# Fitting a nanobody to a marine DNA methylase

A histidine on a helix of the target sat in the thick of this binding site, with two aromatic rings and a threonine from the nanobody gathered around it. The target was a DNA methylase N-4/N-6 domain-containing protein from a marine sediment metagenome, possibly just one domain of it. All structures and binding effects here are model predictions, and experiments might tell a different story.

Target sequence: MTKPFAPEFKREEHGWITFPPDQQDRKSLFFPNGVMKHPAKMNFHLQQAIIKYVAEPGNVLLDPFGGTGTLMIAALQGYRVILLEIEDGYHRLQLEAAANLDIQVPGAGQLVTLLHGDNRMLLPIPCNHVITSPPYAQAMKATKVRKRREDAPDNWLVEQDERMLAYSKSPRNISKINPFLYNMEMRKIYQLCYQSLPVGGTMTTVIKDRIVDGKRVYLSKWADKVCKAAGFTLELWEKWKALGHGFTKIAASQGKQVVWDEDILIYRRTT

Starting nanobody: EVQLVESGGGLVQAGGSLRLSCVASGITLQYVYTAWYRQPPGNERDWVATIFLSTTQYADSVKGRFTVSRDNAKNTLYLQMNSLEPEDTATYYCWDQLTDIWGQGTLVTVSS

The two are predicted to dock like this:
């Protein structure tokens, strides 16, 4: 009945999928060296498992948070790939990767469309499937900001020292705003992704919950509510154990609460 | 058109070794998941080993005895089988995940 997801990969004791590391393969592919310095990259095996589950050969795949451009690997397999990215640095890395891709496999670069800009302004864009891992807004530092009004959300950090953080203003890159504002902008993006898809199209969002003030913030549960409200039907909810990076390992070694799992949420547009 | 052609099967005594080959056309094995499966007589196909880029995975029953590899220049998948046991007797198939295409199979018989 139900199509299996990533049946080739082991599940650890919590039932979370374990994917192998991909750093050496990433170095041997078309990605420029600058990609290796950035921490937030979707694991290749996870991405391939998603593509196997949702896509047919030749489908158009969209990532509204293109980042360093991991989804371009699908162009080697004949998929068409559209990446949206607001940050100049990431977009430049994507351009370099696409040029290298086209050198490695002549013509493959023609399967890749790279759009530099705010995905809220670029969407909707017709595609068969959305596959993305949105950046999570960095947890606000324990710095103080005077609240100006009682309408401020209860769940965001406020700096209280006499210096206002000019950096608390909302930039175009939503990963740099407080968690409440981040969730509101993600609602809009998920709605635009729904509009980008035909009936039968899917959106996969890979989400890591966050620790804020020692408490887990369930971004995955919120995304589920918002995606369903946008009209999506939840088809699959799995977890994988992320391999961890320096900051997570440091926090764990200090006895702090950490999040090791990421949620894989696959939605289908049924209407 | 994608085709996968296995070869290298045969009769071997227990404890022996064989190397299977799977030559692919119409697909570049370097960039896709490919796998070996086997079908013992009268049984269903069982997963044996998978390779994607530099990552390999093995069924517990063959781990340490079998090695999957790929030659990108020849577009060929290999299965090196050592310390063969009678329970390894099966028709061995290669499989391409992207197109869900199977080869015709090559028979391996391990005599006691």
């Amino acid at each position: 009945m139900t199509k299996p997801f990533a049946p080739e990969f082991k599940r650890e004791e919590h039932g979370w999928i374990t994917f192998p590391p991909d750093q050496q393969d990433r170095k041997s592919l078309f990605f420029p060296n600058g990609v290796m310095k950035h921490p937030a990259k979707m694991n290749f095996h996870l991405q391939q498992a998603i593509i196997k589950y949702v896509a047919e050969p030749g489908n158009v795949l969209l990532d509204p948070f293109g980042g360093t451009g991991t989804l371009m690997i699908a162009a080697l397999q004949g998929y068409r790939v559209i990446l949206l990215e607001i940050e100049d640095g990431y977009h430049r890395l994507q351009l370099e990767a696409a040029a290298n891709l086209d050198i490695q496999v002549p013509g493959a670069g023609q399967l890749v469309t790279l759009l530099h800009g705010d995905n809220r302004m670029l969407l909707p864009i017709p595609c068969n499937h959305v596959i993305t891992s949105p950046p999570y807004a960095q947890a606000m530092k324990a710095t103080k900001v005077r609240k100006r009004r009682e309408d401020a959300p209860d769940n965001w950090l406020v700096e209280q020292d006499e210096r206002m953080l000019a950096y608390s203003k909302s930039p175009r890159n939503i990963s740099k705003i407080n968690p409440f504002l981040y969730n509101m902008e993600m609602r809009k993006i998920y709605q635009l992704c729904y509009q980008s898809l035909p009936v039968g199209g899917t959106m996969t969002t890979v989400i890591k919950d966050r620790i804020v003030d020692g408490k887990r913030v369930y971004l995955s549960k919120w995304a589920d509510k918002v995606c369903k409200a946008a009209g999506f039907t939840l088809e699959l909810w799995e977890k994988w154990k992320a391999l961890g990076h320096g900051f997570t390992k440091i926090a764990a070694s200090q006895g702090k609460q950490v999040v090791w799992d990421e949620d894989i949420l696959i939605y289908r547009r049924t209407t | 058109e994608v085709q996968l052609v296995e070869s290298g099967g045969g009769l071997v005594q227990a404890g022996g070794s064989l190397r299977l080959s799977c030559v692919a056309s119409g697909i570049t094995l370097q960039y896709v998941y490919t796998a070996w499966y086997r079908q013992p007589p009268g049984n269903e196909r069982d997963w044996v080993a998978t390779i994607f880029l530099s990552t390999t995975q093995y069924a517990d029953s063959v781990k340490g005895r079998f090695t999957v590899s790929r030659d990108n220049a020849k577009n060929t998948l290999y299965l090196q089988m050592n310390s063969l046991e009678p329970e390894d007797t099966a028709t061995y198939y290669c499989w391409d995940q992207l197109t869900d295409i199977w080869g015709q199979g090559t028979l391996v018989t391990v005599s006691s």

Residues are numbered sequentially along each chain, without an antibody numbering scheme. The histidine was the target's H45, and its neighbours were the nanobody's Y33 in CDR1 and F52 and T55 in CDR2. CDR3 lay against the target's K52, Q77 and Y79. In each round, a script changed the best design so far, and the result was compared with that design.

## Round 1: Position 54

Changing S to P at position 54, in CDR2, was predicted to be strongly deleterious. The serine had hydrogen-bonded to the target's D25 through both its side chain and its backbone, while the proline design could not be placed with confidence. Proline has no backbone NH to donate and restricts a loop's shape, either of which may have upset the hold on D25.

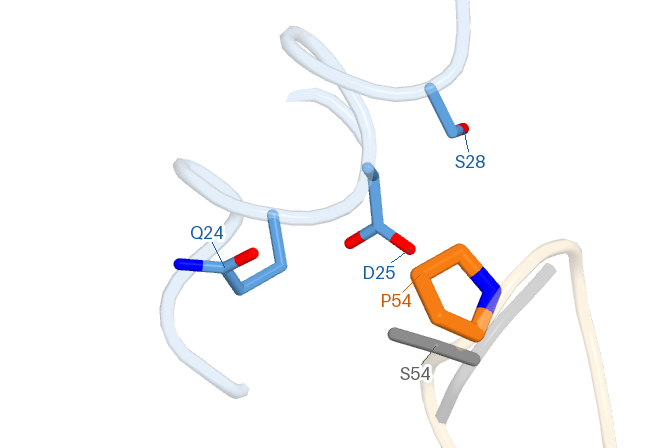
S to P at position 54 near the target's Q24, D25 and S28, with the old side chain gray, the new one orange and target residues blue. Only one of the repeated predictions is pictured each time, with dashes for its possible hydrogen bonds; the text counts only contacts that most of the models share.

## Round 2: Positions 31, 32 and 52

Three changes came together: Y to W at position 31 and V to G at position 32 in CDR1, and F to T at position 52 in CDR2. Their predicted effect was strongly negative.

Y31 had rested against the target's L76 and V105 and hydrogen-bonded to Q104 and, through its backbone, to Q77. V32 had only grazed Q77, while the nanobody's F52 had covered the target's H45 and Q48. No reliable binding pose emerged, and the loss could not be assigned to any one change.

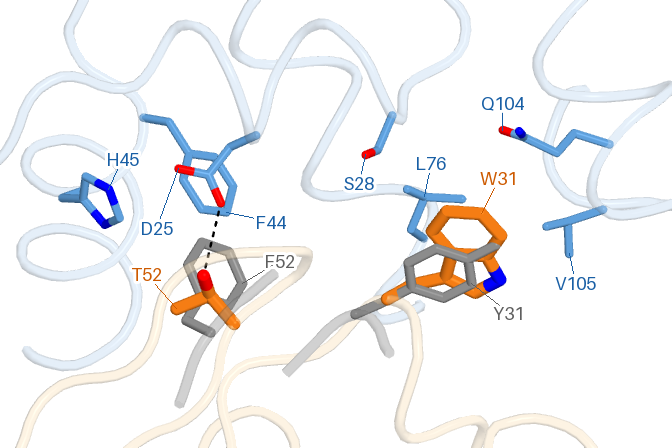
Y to W at position 31 and F to T at position 52, with the target's D25, S28, F44, H45, L76, Q104 and V105.

## Round 3: Position 33

Y to F at position 33 was predicted to be highly deleterious. The tyrosine had lain against the target's F9 and Q48 and formed a hydrogen bond with H45. Phenylalanine lacks only the hydroxyl, yet the complex became uncertain, suggesting that the bond to H45 mattered.

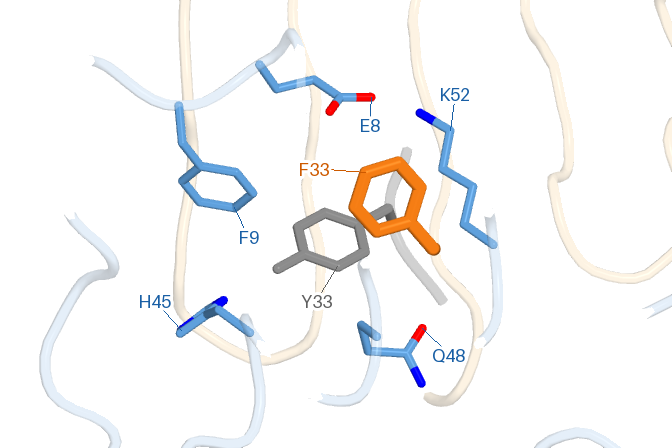
Y to F at position 33, among the target's E8, F9, H45, Q48 and K52.

## Round 4: Position 53

For L to N at position 53, in CDR2, the predicted effect was sharply negative. Leucine had nestled against the target's D25, L29 and F44, whereas asparagine left no dependable pose. Its polar amide was probably a poor match for the greasy L29 and F44.

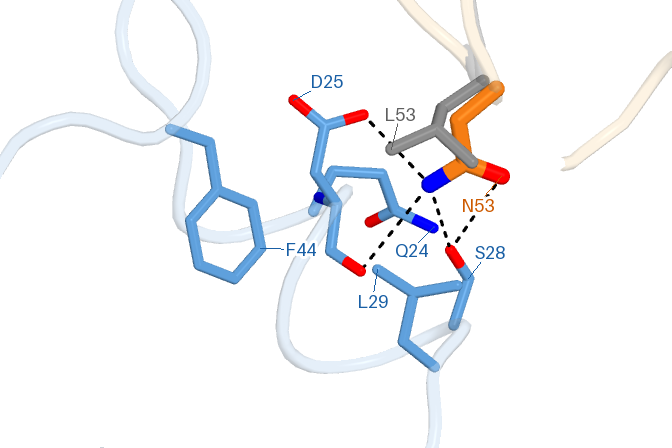
L to N at position 53, beside the target's Q24, D25, S28, L29 and F44.

## Round 5: Position 97

In CDR3, Q to Y at position 97 was predicted to be beneficial. Glutamine had simply leaned on the target's K52. Tyrosine spread across E8, Q48, A49 and K52, hydrogen-bonding to E8 and, through its backbone, to K52. The nanobody's L98 also gained contact with the target's I51 and K52 while leaving Y79, and its Q57 drew away from F9.

A broad ring with a polar tip seemed to suit this mixed surface. Y97 was carried forward.

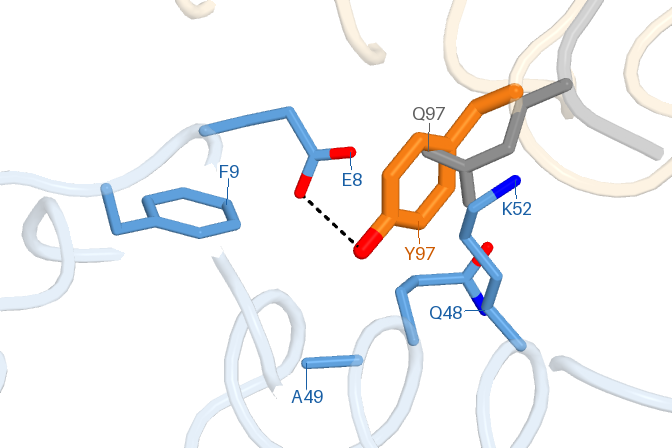
Q to Y at position 97, with the target's E8, F9, Q48, A49 and K52.

## Round 6: Position 54

S to V at position 54 had a positive predicted effect. Valine gave up the side-chain hydrogen bond to the target's D25 but kept the backbone one, and it fitted against Q24 and D25. The nanobody's T55 added its own backbone bond to D25, and its F52 reached the target's I73.

Taken with the proline result, this suggested that the backbone interaction mattered more than the serine hydroxyl. V54 joined Y97 in the best design so far.

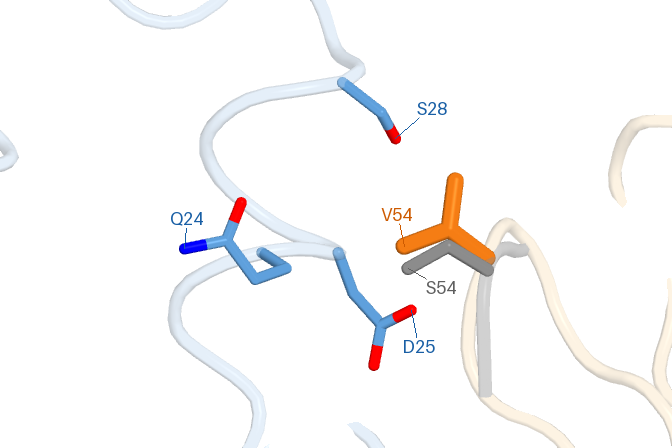
S to V at position 54, next to the target's Q24, D25 and S28.

## Round 7: Position 99

T to Y at position 99, in CDR3, was predicted to be deleterious. Threonine had had no consistent partner, while tyrosine reached the target's P57. The nanobody's L98 also returned to the target's Y79, and its framework residue D60 formed a salt bridge with the target's K10. These gains did not explain the outcome, and T99 stayed.

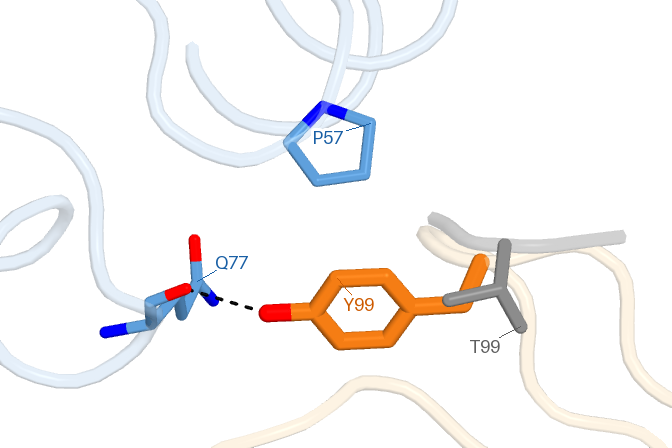
T to Y at position 99, near the target's P57 and Q77.

## Round 8: Position 57

The predicted effect of Q to V at position 57, in CDR2, was strongly negative. By now the glutamine only brushed the target's F9 and P20, and valine made no lasting contact. So small a loss hardly accounted for the result, though a branched side chain might have altered the shape of CDR2.

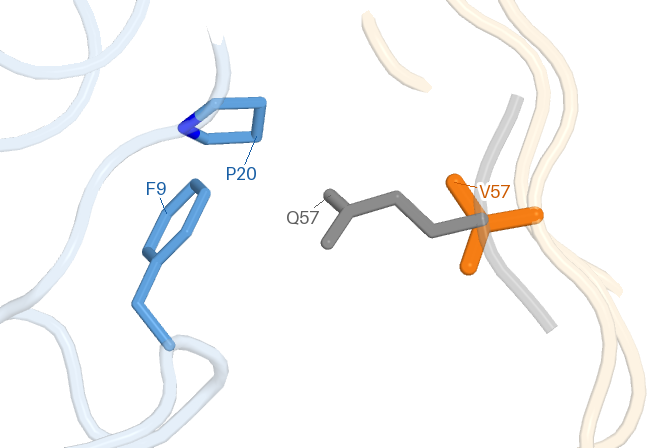
Q to V at position 57, with the target's F9 and P20.

## Round 9: Position 53

L to T at position 53 was predicted to be neutral. Like leucine, threonine touched the target's D25 and L29, and it added a hydrogen bond to D25. Its methyl group may have preserved some nonpolar contact that asparagine could not supply, with the new bond making up for its smaller size. The best design so far kept L53.

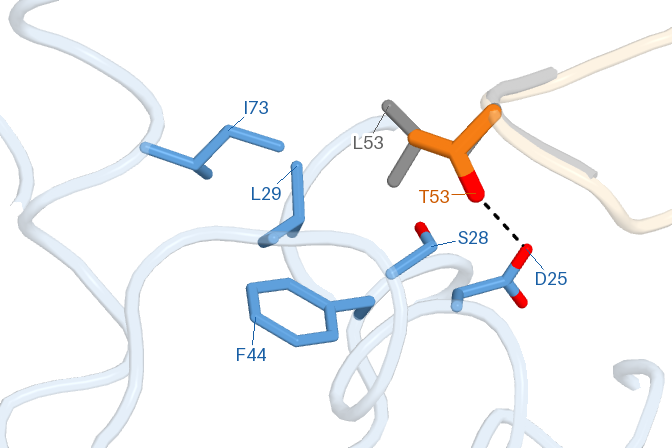
T in place of L at position 53, with the target's D25, S28, L29, F44 and I73.

## Round 10: Position 100

Changing D to W at position 100, in CDR3, was predicted to be severely deleterious. The aspartate had formed a salt bridge with the target's K52, and with tryptophan the nanobody found no convincing position. The lost charge, the added bulk or both could have been responsible.

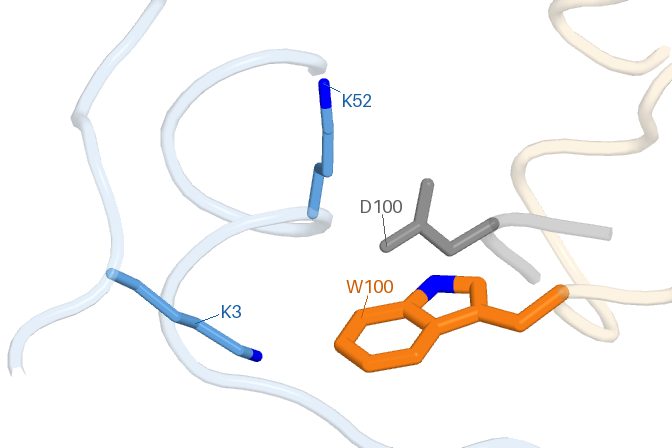
D to W at position 100, near the target's K3 and K52.

## Round 11: Position 53

With L to F at position 53, the predicted effect was strongly negative. The ring retained leucine's contacts with the target's D25 and L29 and extended to I73 and L76. Elsewhere, the nanobody's V54 and Y97 picked up the target's S28 and F9, respectively. But Y31 lost its hydrogen bond to Q104, F52 lost I73, and V54 no longer sat snugly against D25. The larger side chain may have won its contacts by displacing its neighbours.

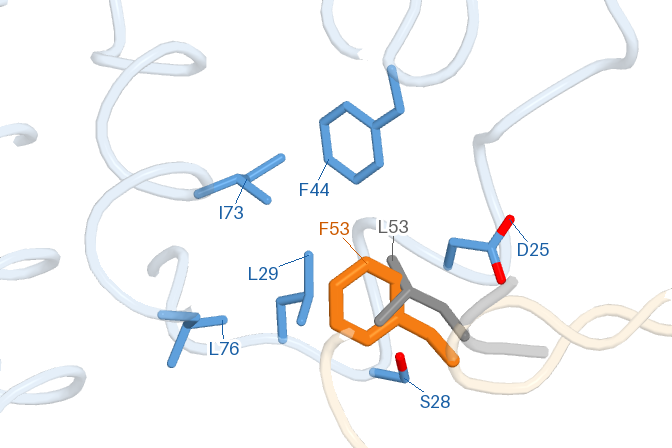
L to F at position 53, among the target's D25, S28, L29, F44, I73 and L76.

## Round 12: Position 98

L to F at position 98, in CDR3, was predicted to be deleterious. Phenylalanine kept leucine's contacts with the target's I51, K52 and Q77 and added Q48. The nanobody's Q57 met the target's F9 and D60 paired with K10, but Y33 lay less closely against H45, and W95 parted from E8. The ring perhaps shifted an interface that already fitted leucine well.

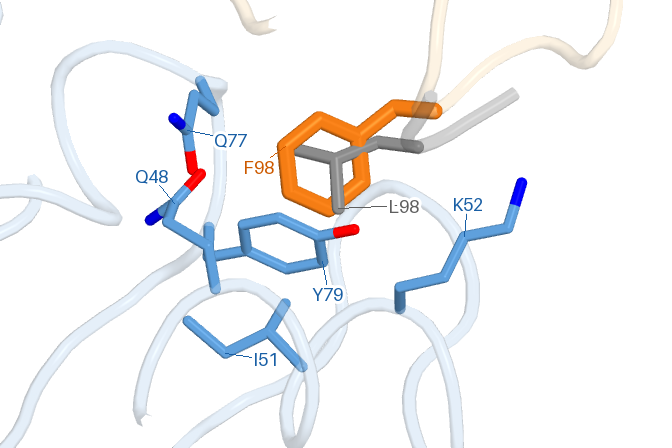
L to F at position 98, with the target's Q48, I51, K52, Q77 and Y79.

## Round 13: Position 53

L to R at position 53 had a negative predicted effect. Arginine still touched the target's D25 and L29, and it hydrogen-bonded to the side chain and backbone of S28. The nanobody's Y97 regained a bond to the target's E8 that had lapsed, while its F52 traded Q48 for F44. As with phenylalanine, a larger residue here seemed to disturb the position of F52.

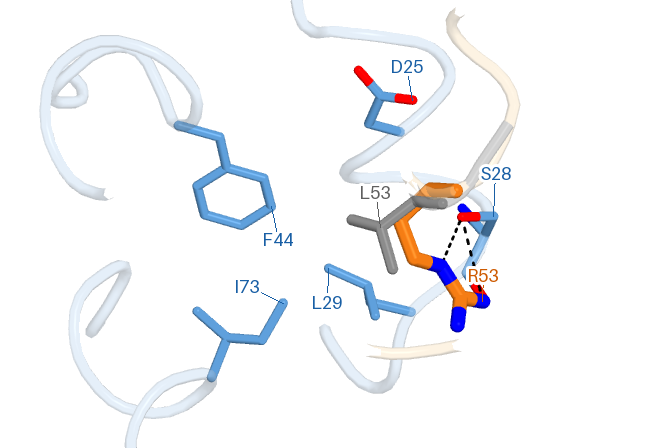
L to R at position 53, beside the target's D25, S28, L29, F44 and I73.

## Round 14: Position 33

Y to D at position 33 was predicted to be strongly deleterious. Aspartate touched the target's Q48 and formed a salt bridge with K52, but it lost tyrosine's contacts with F9 and H45 and brought a negative charge close to E8. The nanobody's W95 and Y97 both lost close contact with E8.

New interactions elsewhere, including a hydrogen bond from the nanobody's T55 to H45, did not compensate. Repulsion and the missing link from position 33 to H45 were likely causes.

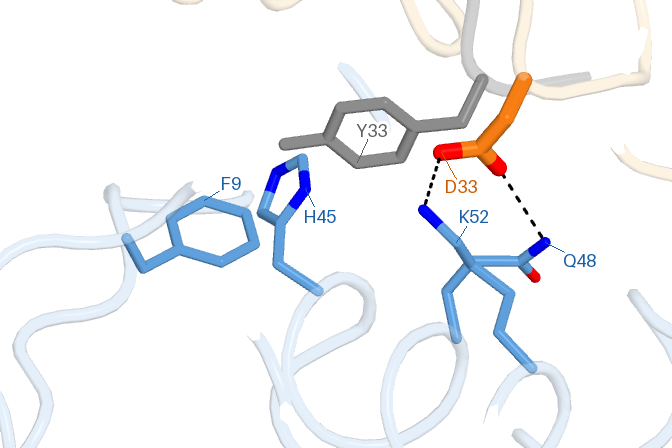
Y to D at position 33, with the target's F9, H45, Q48 and K52.

## Round 15: Positions 32, 33 and 99

This round combined V to I at position 32, Y to R at position 33 and T to R at position 99. Together they were predicted to be strongly beneficial.

Isoleucine settled against the target's Q77, which valine had only skimmed. R33 lost tyrosine's close fit with Q48 and H45, but kept the F9 contact and the hydrogen bond to H45. R99 lightly touched the target's P57, Q77 and G78, where threonine had had no regular partner. The nanobody's F52 moved from the target's I73 to F44, W95 moved from E8 to K52, and Y97 hydrogen-bonded to E8.

Arginine's length and hydrogen-bond donors plausibly let it stand in for tyrosine at position 33. None of these changes was tested alone, so the credit belonged to the set, and all three were kept.

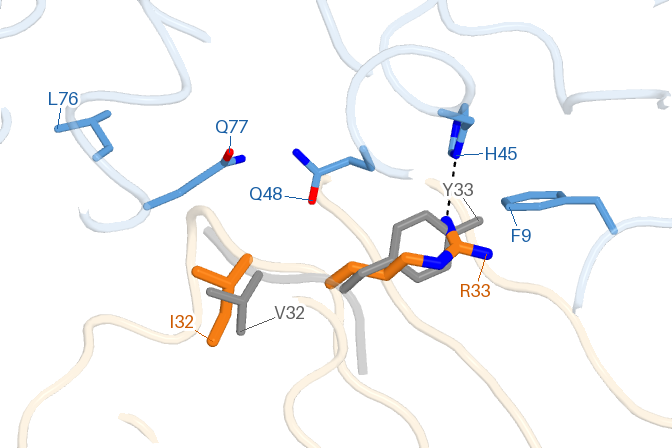
Y to R at position 33 and V to I at position 32, with the target's F9, H45, Q48, L76 and Q77.

## What this target wants from a binder

The best design overall carried I32, R33, V54, Y97 and R99. It had a confidently modelled interface and was predicted to be far better than the starting nanobody.

Final nanobody: EVQLVESGGGLVQAGGSLRLSCVASGITLQYIRTAWYRQPPGNERDWVATIFLVTTQYADSVKGRFTVSRDNAKNTLYLQMNSLEPEDTATYYCWDYLRDIWGQGTLVTVSS

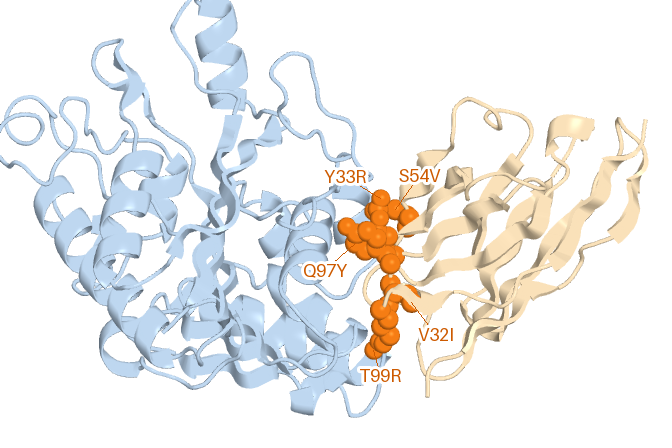
The final complex, with the target pale blue, the nanobody pale orange and side chains that differ from the start as orange spheres.

In CDR1, the predictions favored a long side chain at position 33, Y or R, able to touch the target's F9 and hydrogen-bond to H45. Y31 and I32 covered the target's patch around L76, Q77 and V105, though neither was tested separately.

In CDR2, they favored a modestly sized residue with some nonpolar surface at position 53, L or T, against the target's L29. Valine suited position 54, where the backbone joined T55 in bonding to the target's D25. The nanobody's F52 lay over the target's F44, H45 and Q48, and glutamine was preferred to valine at position 57.

In CDR3, the predictions favored gathering around the target's K52, with tyrosine at position 97, leucine at 98 and aspartate retained at 100.

They argued against F or D at position 33, N, F or R at 53, P at 54, and large rings at 98 through 100. Extra contacts alone were a poor guide, since several bulky changes reached more of the target and still had a negative predicted effect.